A protein surface that mixes exposed hydrophobic side chains with arginines sets a binder two tasks: cover the greasy patches, and find partners for the charges or leave them in water. This is the problem posed by our target, the HVO-0163 N-terminal HTH domain-containing protein.

Target sequence: MAESLLTSRERVLALVTSQPGLHLRELPRRLGLSLRSVRYHLEGLEESDRVTPHRSGRFARWFAAGAFSTEDRTLISALRVRGQRAILSELLREGPMRFASLEKATGLSSATLVQYLHRLSSDALIEAAEDRRYRLRDPSAIDLRLSLYRERFPDLLADAARQIFDEK

The starting design is a 74-residue minibinder: DADAAFRDLAMAMAQGDTAGVVEAIKRFLYRFDDDDDDDYDESVKQAEKLINEFMKRLSPDERDDFMDELLRDQ

Modelled complex:
């Protein structure tokens, strides 16, 4: 009912607001709109300062403007990438871990783990620690943000919430 | 770009040039980082296989040394 009362542009904004950090290619499928239509509306919404893109990979992820700090957009973007989410979850749960321990715990191939550790480090979400380990740069800040996202963005944390919050 | 980076990786591995392997892999890292990439470059897929084979040959300490060098300028 509510969806039938919204224009296509309003539907794009509502989705970006309720499900932050979705990739451009995910929006058409969820909205039943063409890629060209979604791109057109995102450009209009960006021009009017209603949405903002975050570029940490090859493709932008979209956020409601003014709703998120740069740190939030970075973390949400990483959580949307299943393998990056798995690394963050393990480091939050277990503390600092070596490469081989992350390989075993996540099941990622060596090449994939190399890529994701590089990306997470470039995004300042993890850092090298003593004894050849990797750790979350600010575990308390991440823990706080995950608690806030849990209630507001259930699609973002469905699998991660089961791994991360089951420790509590 | 991807084709050149793949050739550099393969050449460095054939020559036993560990520093060259690190530099070649750095050029691929910007291409690996997105689960949403539907059009994987064939050169990137081949590079992933080479990286996996390279890592298999390393001892745990050598893997740690490799990662330290790879992340050095982060």
């Amino acid at each position: 009912m509510a969806e039938s009362l919204l224009t296509s542009r309003e539907r794009v904004l509502a989705l970006v607001t309720s499900q932050p950090g979705l990739h451009l290619r995910e929006l058409p499928r969820r909205l039943g709109l063409s890629l060209r239509s979604v791109r057109y509306h995102l450009e209009g919404l960006e021009e009017s300062d209603r949405v903002t893109p975050h570029r940490s990979g090859r493709f932008a992820r979209w956020f409601a403007a003014g709703a998120f700090s740069t740190e939030d957009r970075t973390l949400i973007s990483a959580l949307r990438v299943r393998g990056q989410r798995a690394i963050l979850s393990e480091l939050l749960r277990e503390g600092p871990m070596r490469f081989a321990s992350l390989e075993k715990a996540t099941g990622l191939s060596s090449a994939t783990l190399v890529q994701y550790l590089h990306r997470l480090s470039s995004d300042a979400l993890i850092e090298a620690a003593e004894d050849r380990r990797y750790r979350l740069r600010d575990p308390s800040a991440i823990d706080l943000r995950l608690s806030l996202y849990r209630e507001r963005f259930p699609d973002l944390l469905a699998d991660a919430a089961r791994q991360i919050f089951d420790e509590k | 770009d991807a084709d050149a980076a793949f050739r550099d990786l393969a050449m460095a591995m054939a020559q036993g040039d560990t520093a060259g392997v690190v530099e070649a892999i750095k050029r691929f890292l910007y291409r690996f980082d997105d689960d949403d990439d539907d059009d994987y470059d064939e050169s990137v897929k081949q590079a992933e296989k080479l990286i996996n084979e390279f890592m298999k040959r390393l001892s745990p300490d050598e893997r740690d040394d490799f990662m330290d060098e790879l992340l050095r300028d982060q």

All structures and binding outcomes here come from computed models of the complex, not from measurements. Each mutant is made from the best design so far, called the template, and compared with it. Residues belong to the binder unless identified as the target's.

## Helix 2 and the acidic loop

What happens when F32L shrinks a helix 2 side chain and D38E lengthens an acid in the following loop?

Predicted affinity is about the same, so the starting design remains the template. Leucine rests against target Q115 as phenylalanine did, while E38 loses the aspartate's salt bridge to target R25. Neither the ring nor that bridge seems essential.

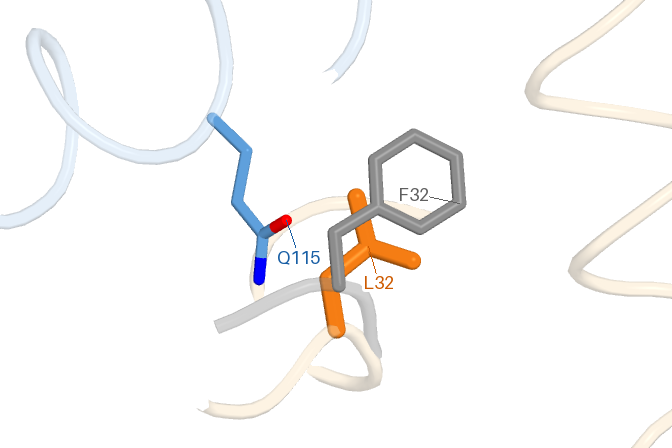
F32L beside target Q115, with the old side chain gray, the new one orange and the target blue. Only one of the repeated predictions is pictured each time, with dashes for its possible hydrogen bonds; some don't hold up in repeat predictions, and the text doesn't count them.

## Glycine in helix 4

Does removing a side chain with L70G matter?

The swap leaves predicted affinity level and is set aside. L70 only grazes target V114 and H118, so glycine gives up little directly. Elsewhere some packing is lost, and D61 replaces D68 in a salt bridge to target R132.

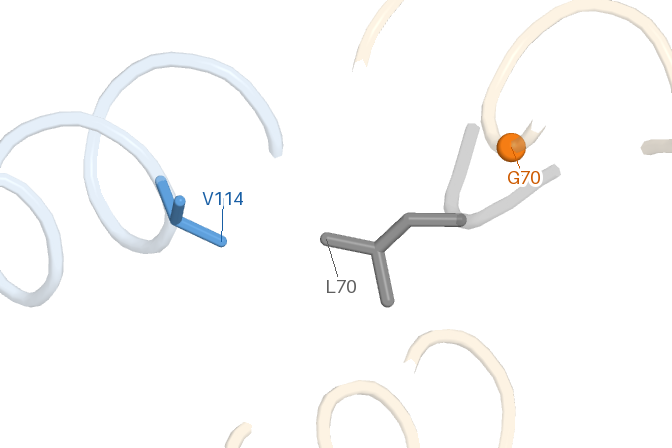
L70G beside target V114.

## A ring for an acid

How does D65Y, in helix 4, fare?

Predicted affinity is lower, and D65 stays. Tyrosine lies against target R132 but cannot reproduce the aspartate's salt bridge. D68 also loses its bridge to that arginine, and Q74 lets go of target H118. Lost charge pairing is a likely cause.

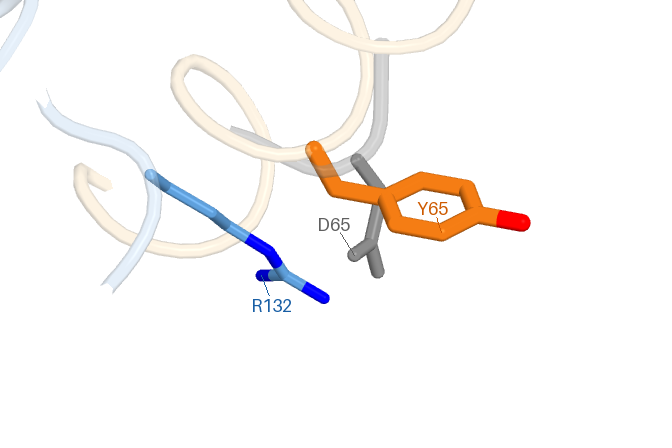
D65Y beside target R132.

## An amide at position 39

What does D39N do by neutralizing a loop charge?

There is no clear change in predicted affinity, and the template stands. D39 merely brushes target R25 and R58, and asparagine brushes only the latter. The binder shifts, bringing Y30 to target H118 and Y40 to target R58 while F32 leaves target Q115, changes that may offset one another.

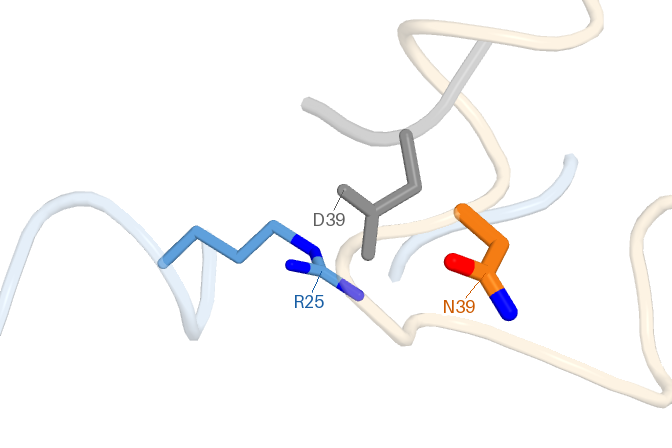
D39N beside target R25.

## A pair of tryptophans

D34W/D39W puts large rings in helix 2 and the loop. What follows?

Predicted affinity hardly moves, so neither swap is kept. Where the aspartates made glancing contacts, W34 meets target Q115, adding a backbone hydrogen bond, and W39 leans on target F59. However, F32 loses its packing and D68 its salt bridge. New contacts need not add up to a net gain.

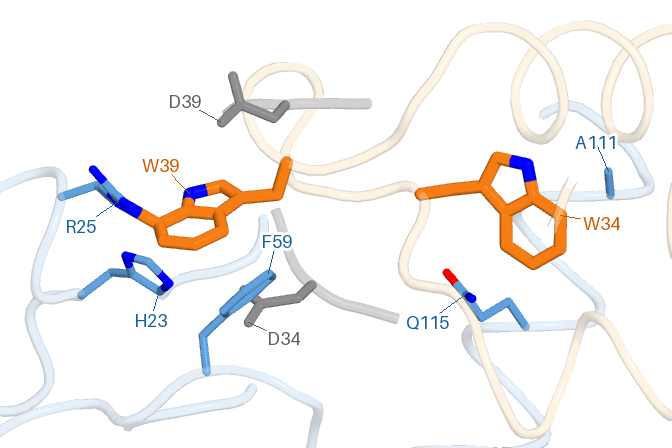
D34W/D39W with target H23, R25, F59, A111 and Q115, the old binder overlaid on the new pose.

## Lysine in the loop

What comes of Y40K, which places a positive charge after a run of aspartates?

This mutant has higher predicted affinity and becomes the template. Neither tyrosine nor lysine holds a steady contact with the target at this stage, so the contacts do not explain the gain.

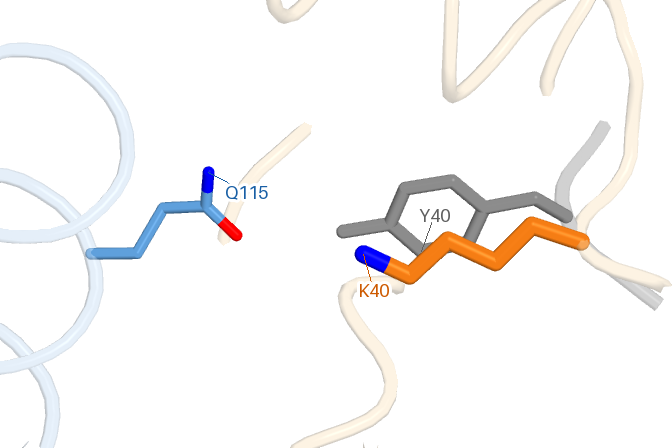
Y40K with target Q115.

## A ring in helix 3

How does the interface respond when M55F replaces a flexible side chain with a rigid one?

Predicted affinity is essentially unchanged, and the template keeps M55. Both residues sit against target F99 and S110, and the ring also reaches target V114. Meanwhile F66 loses target V114 and M67 loses target L117, suggesting that packing is mostly redistributed.

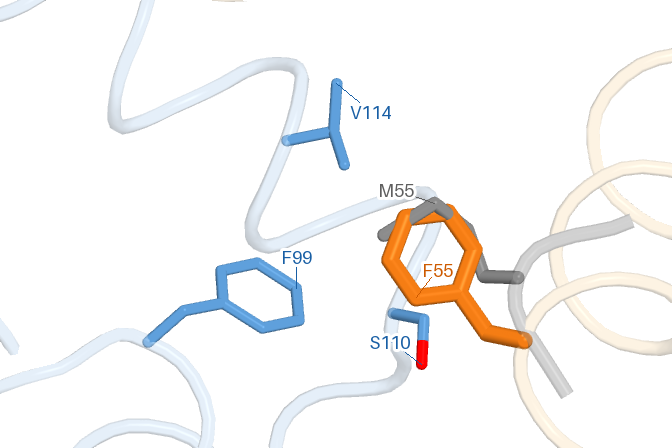
M55F among target F99, S110 and V114.

## Proline and phenylalanine

What is the effect of I51P/L70F, in helices 3 and 4?

The pair lowers predicted affinity and is dropped. F70 settles on target V114, which leucine only grazed, but P51 loses isoleucine's contact with target A111 and the binder shifts. Proline lacks the backbone NH that a helix uses for hydrogen bonding, making it the likelier culprit, though neither swap is tested alone.

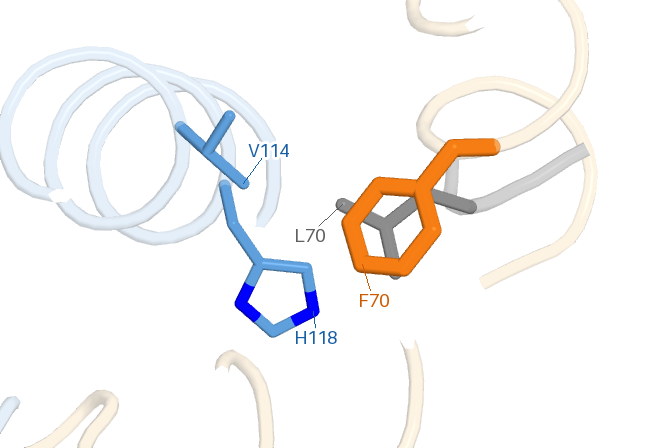
L70F beside target V114 and H118.

## Neighboring amides

D34Q/D35N removes two charges where helix 2 meets the loop. Which way does the prediction go?

Predicted affinity is higher, and both swaps join Y40K in the template. D34's salt bridge to target R119 disappears, and Q34 only skims target G57 and R58. N35 has no steady partner, where D35 brushed target H23. The benefit may be indirect: the binder repositions, letting D36 hydrogen-bond to the backbone of target R58 and D37 to target Y116.

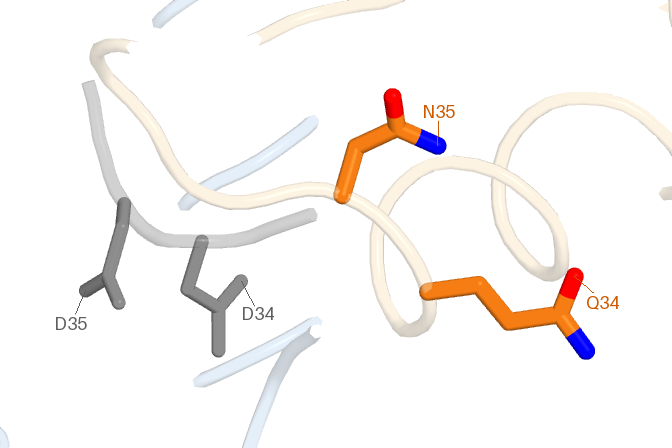
D34Q/D35N, with the old binder overlaid on the new pose and no target residue near enough to draw.

## Histidine and methionine

How does L29H/P60M, in helices 2 and 4, compare?

Its predicted affinity is lower, so it is discarded. H29 keeps leucine's contact with target H118 and adds target R119, while position 60 stays at the fringe of target A100. The recently gained hydrogen bonds of D36 and D37 vanish, which may explain the decline without showing which swap is responsible.

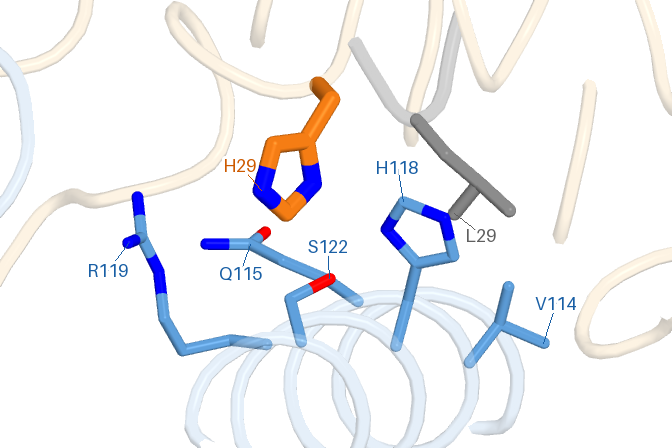
L29H among target V114, Q115, H118, R119 and S122.

## An amide at position 48

E48Q keeps the shape of a helix 3 side chain but removes its charge. Does that register?

Yes, as lower predicted affinity, and E48 is retained. Both residues touch target A111 and hydrogen-bond to target Q115, so the contacts offer no explanation. Longer-range attraction to this arginine-rich surface is one possibility.

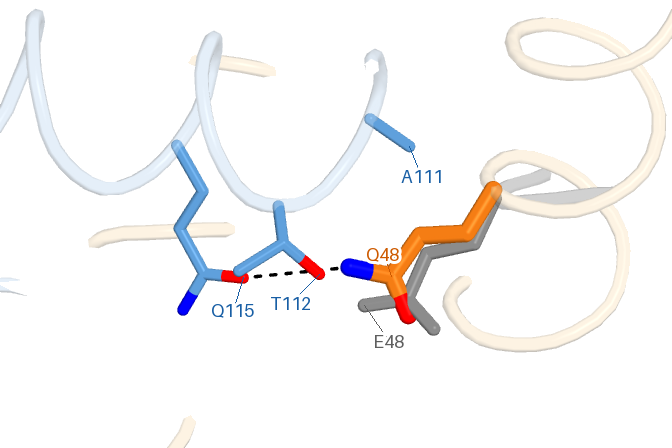
E48Q beside target A111, T112 and Q115.

## Acids at positions 35 and 65

What if N35D/D65E restores a loop aspartate and lengthens a helix 4 acid?

Predicted affinity comes out lower, and neither swap is adopted. Unlike N35, D35 hydrogen-bonds to target S56, but D36 loses its hold on target R58. E65 still touches target R132 without forming the salt bridge. Together with D65Y, this hints that aspartate's reach matters as well as its charge, although the loop change could also be responsible.

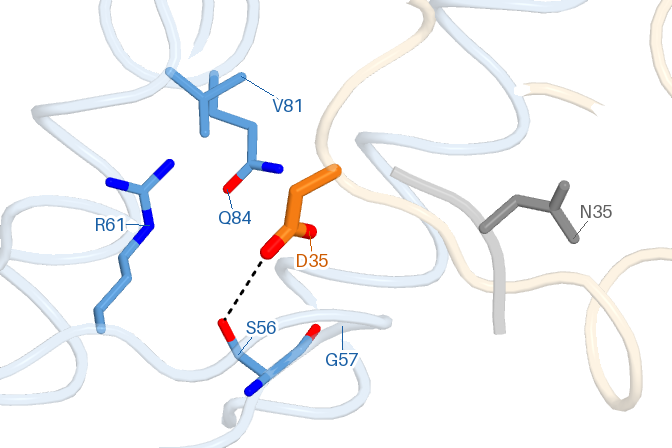
N35D with target S56, G57, R61, V81 and Q84, the old binder overlaid on the new pose.

## A pair of phenylalanines

What does M55F/L71F do with rings in both helix 3 and helix 4?

It gives higher predicted affinity, and both swaps are carried forward. F55 again adds target V114 to methionine's contacts. F71 meets target L117, H118 and Y134 just as leucine did, perhaps covering them more fully. M55F alone was neutral in an earlier template, so the gain may come from L71F, the combination or the altered background.

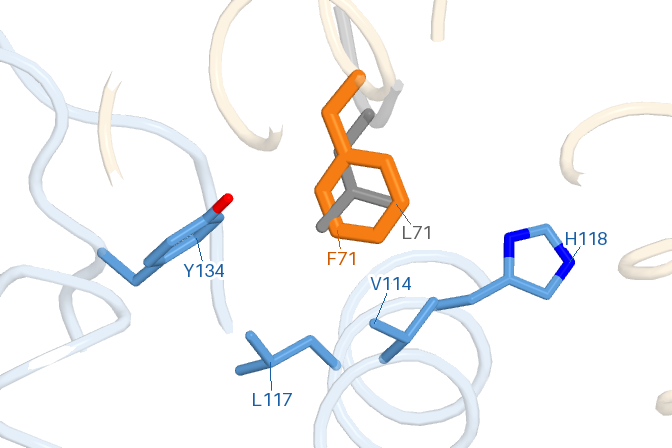
L71F among target V114, L117, H118 and Y134.

## Positions 36 and 48

How does the glutamine swap behave alongside a longer loop acid, in D36E/E48Q?

The mutant roughly matches the template in predicted affinity and does not replace it. E36 trades aspartate's fit against target G57, R58 and F59, including backbone hydrogen bonds, for a salt bridge to target R61. Q48 preserves glutamate's contacts. Either D36E compensates for E48Q, or the charge at 48 matters less in this template.

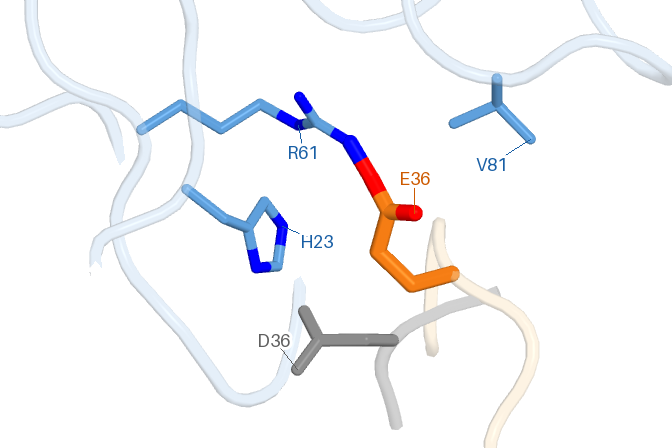
D36E with target H23, R61 and V81, the old binder overlaid on the new pose.

## A pair of glutamates

R31E/D37E reverses a helix 2 charge and extends a loop acid. What results?

Predicted affinity holds about steady, and the template is unchanged. Neither residue at 31 engages the target. D37 lies against target V81 and Y116 and hydrogen-bonds to target Q84, whereas E37 hydrogen-bonds to target Y116, apparently a comparable arrangement.

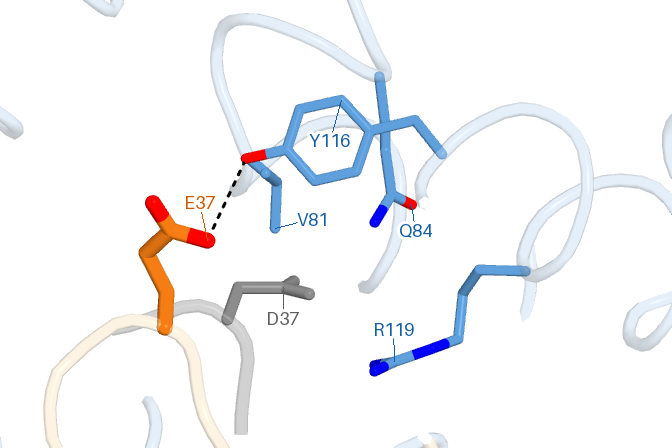
D37E among target V81, Q84, Y116 and R119.

## Arginine and serine

What happens with L29R/D33S in helix 2?

Little changes in predicted affinity, and the swaps are left out. R29 keeps leucine's contact with target H118 but loses target V114. S33 gives up aspartate's hydrogen bond to target H118 and only skims target S56 and G57. New contacts from D37 and F71 may make up the difference.

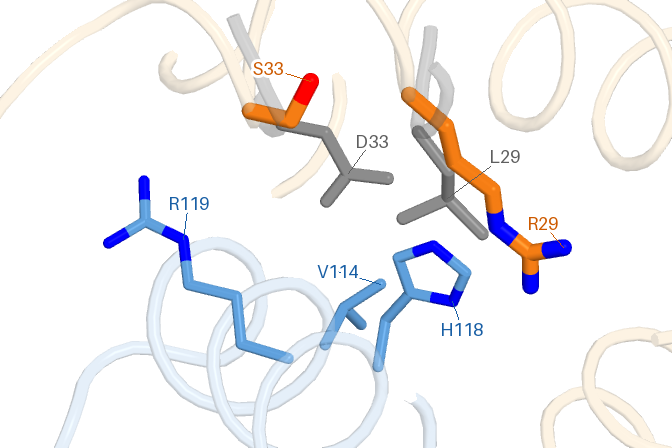
L29R/D33S with target V114, H118 and R119.

## What the target wants

The best design carries D34Q/D35N/Y40K/M55F/L71F. Its predicted affinity is far higher than the starting design's, and its interface is modelled with confidence.

Final sequence: DADAAFRDLAMAMAQGDTAGVVEAIKRFLYRFDQNDDDDKDESVKQAEKLINEFFKRLSPDERDDFMDELFRDQ

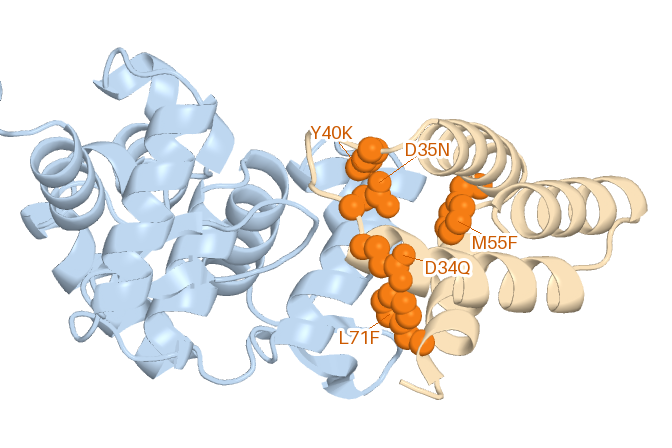
The final complex, with the target pale blue, the binder pale orange and side chains that differ from the start as orange spheres.

The predictions favor a hydrophobic center: I51 on target A111, F55 and M67 on target F99 and V114, and F71 on target L117, H118 and Y134. The two phenylalanines are supported as a pair. Beside them, N52 hydrogen-bonds to the backbone of target S110 and A111.

Around this center, the models favor aspartate at 65 for target R132, glutamate at 48 near target Q115, and a loop that presents acids at 36 and 37, flanked by amides at 34 and 35 and lysine at 40. Positions 32, 38 and 39 appear more forgiving.

The predictions argue against breaking D65's salt bridge or neutralizing E48 on its own. Less certainly, since the evidence comes from paired swaps, they also disfavor proline at 51 and changes that pull D36 off the target without providing a new partner.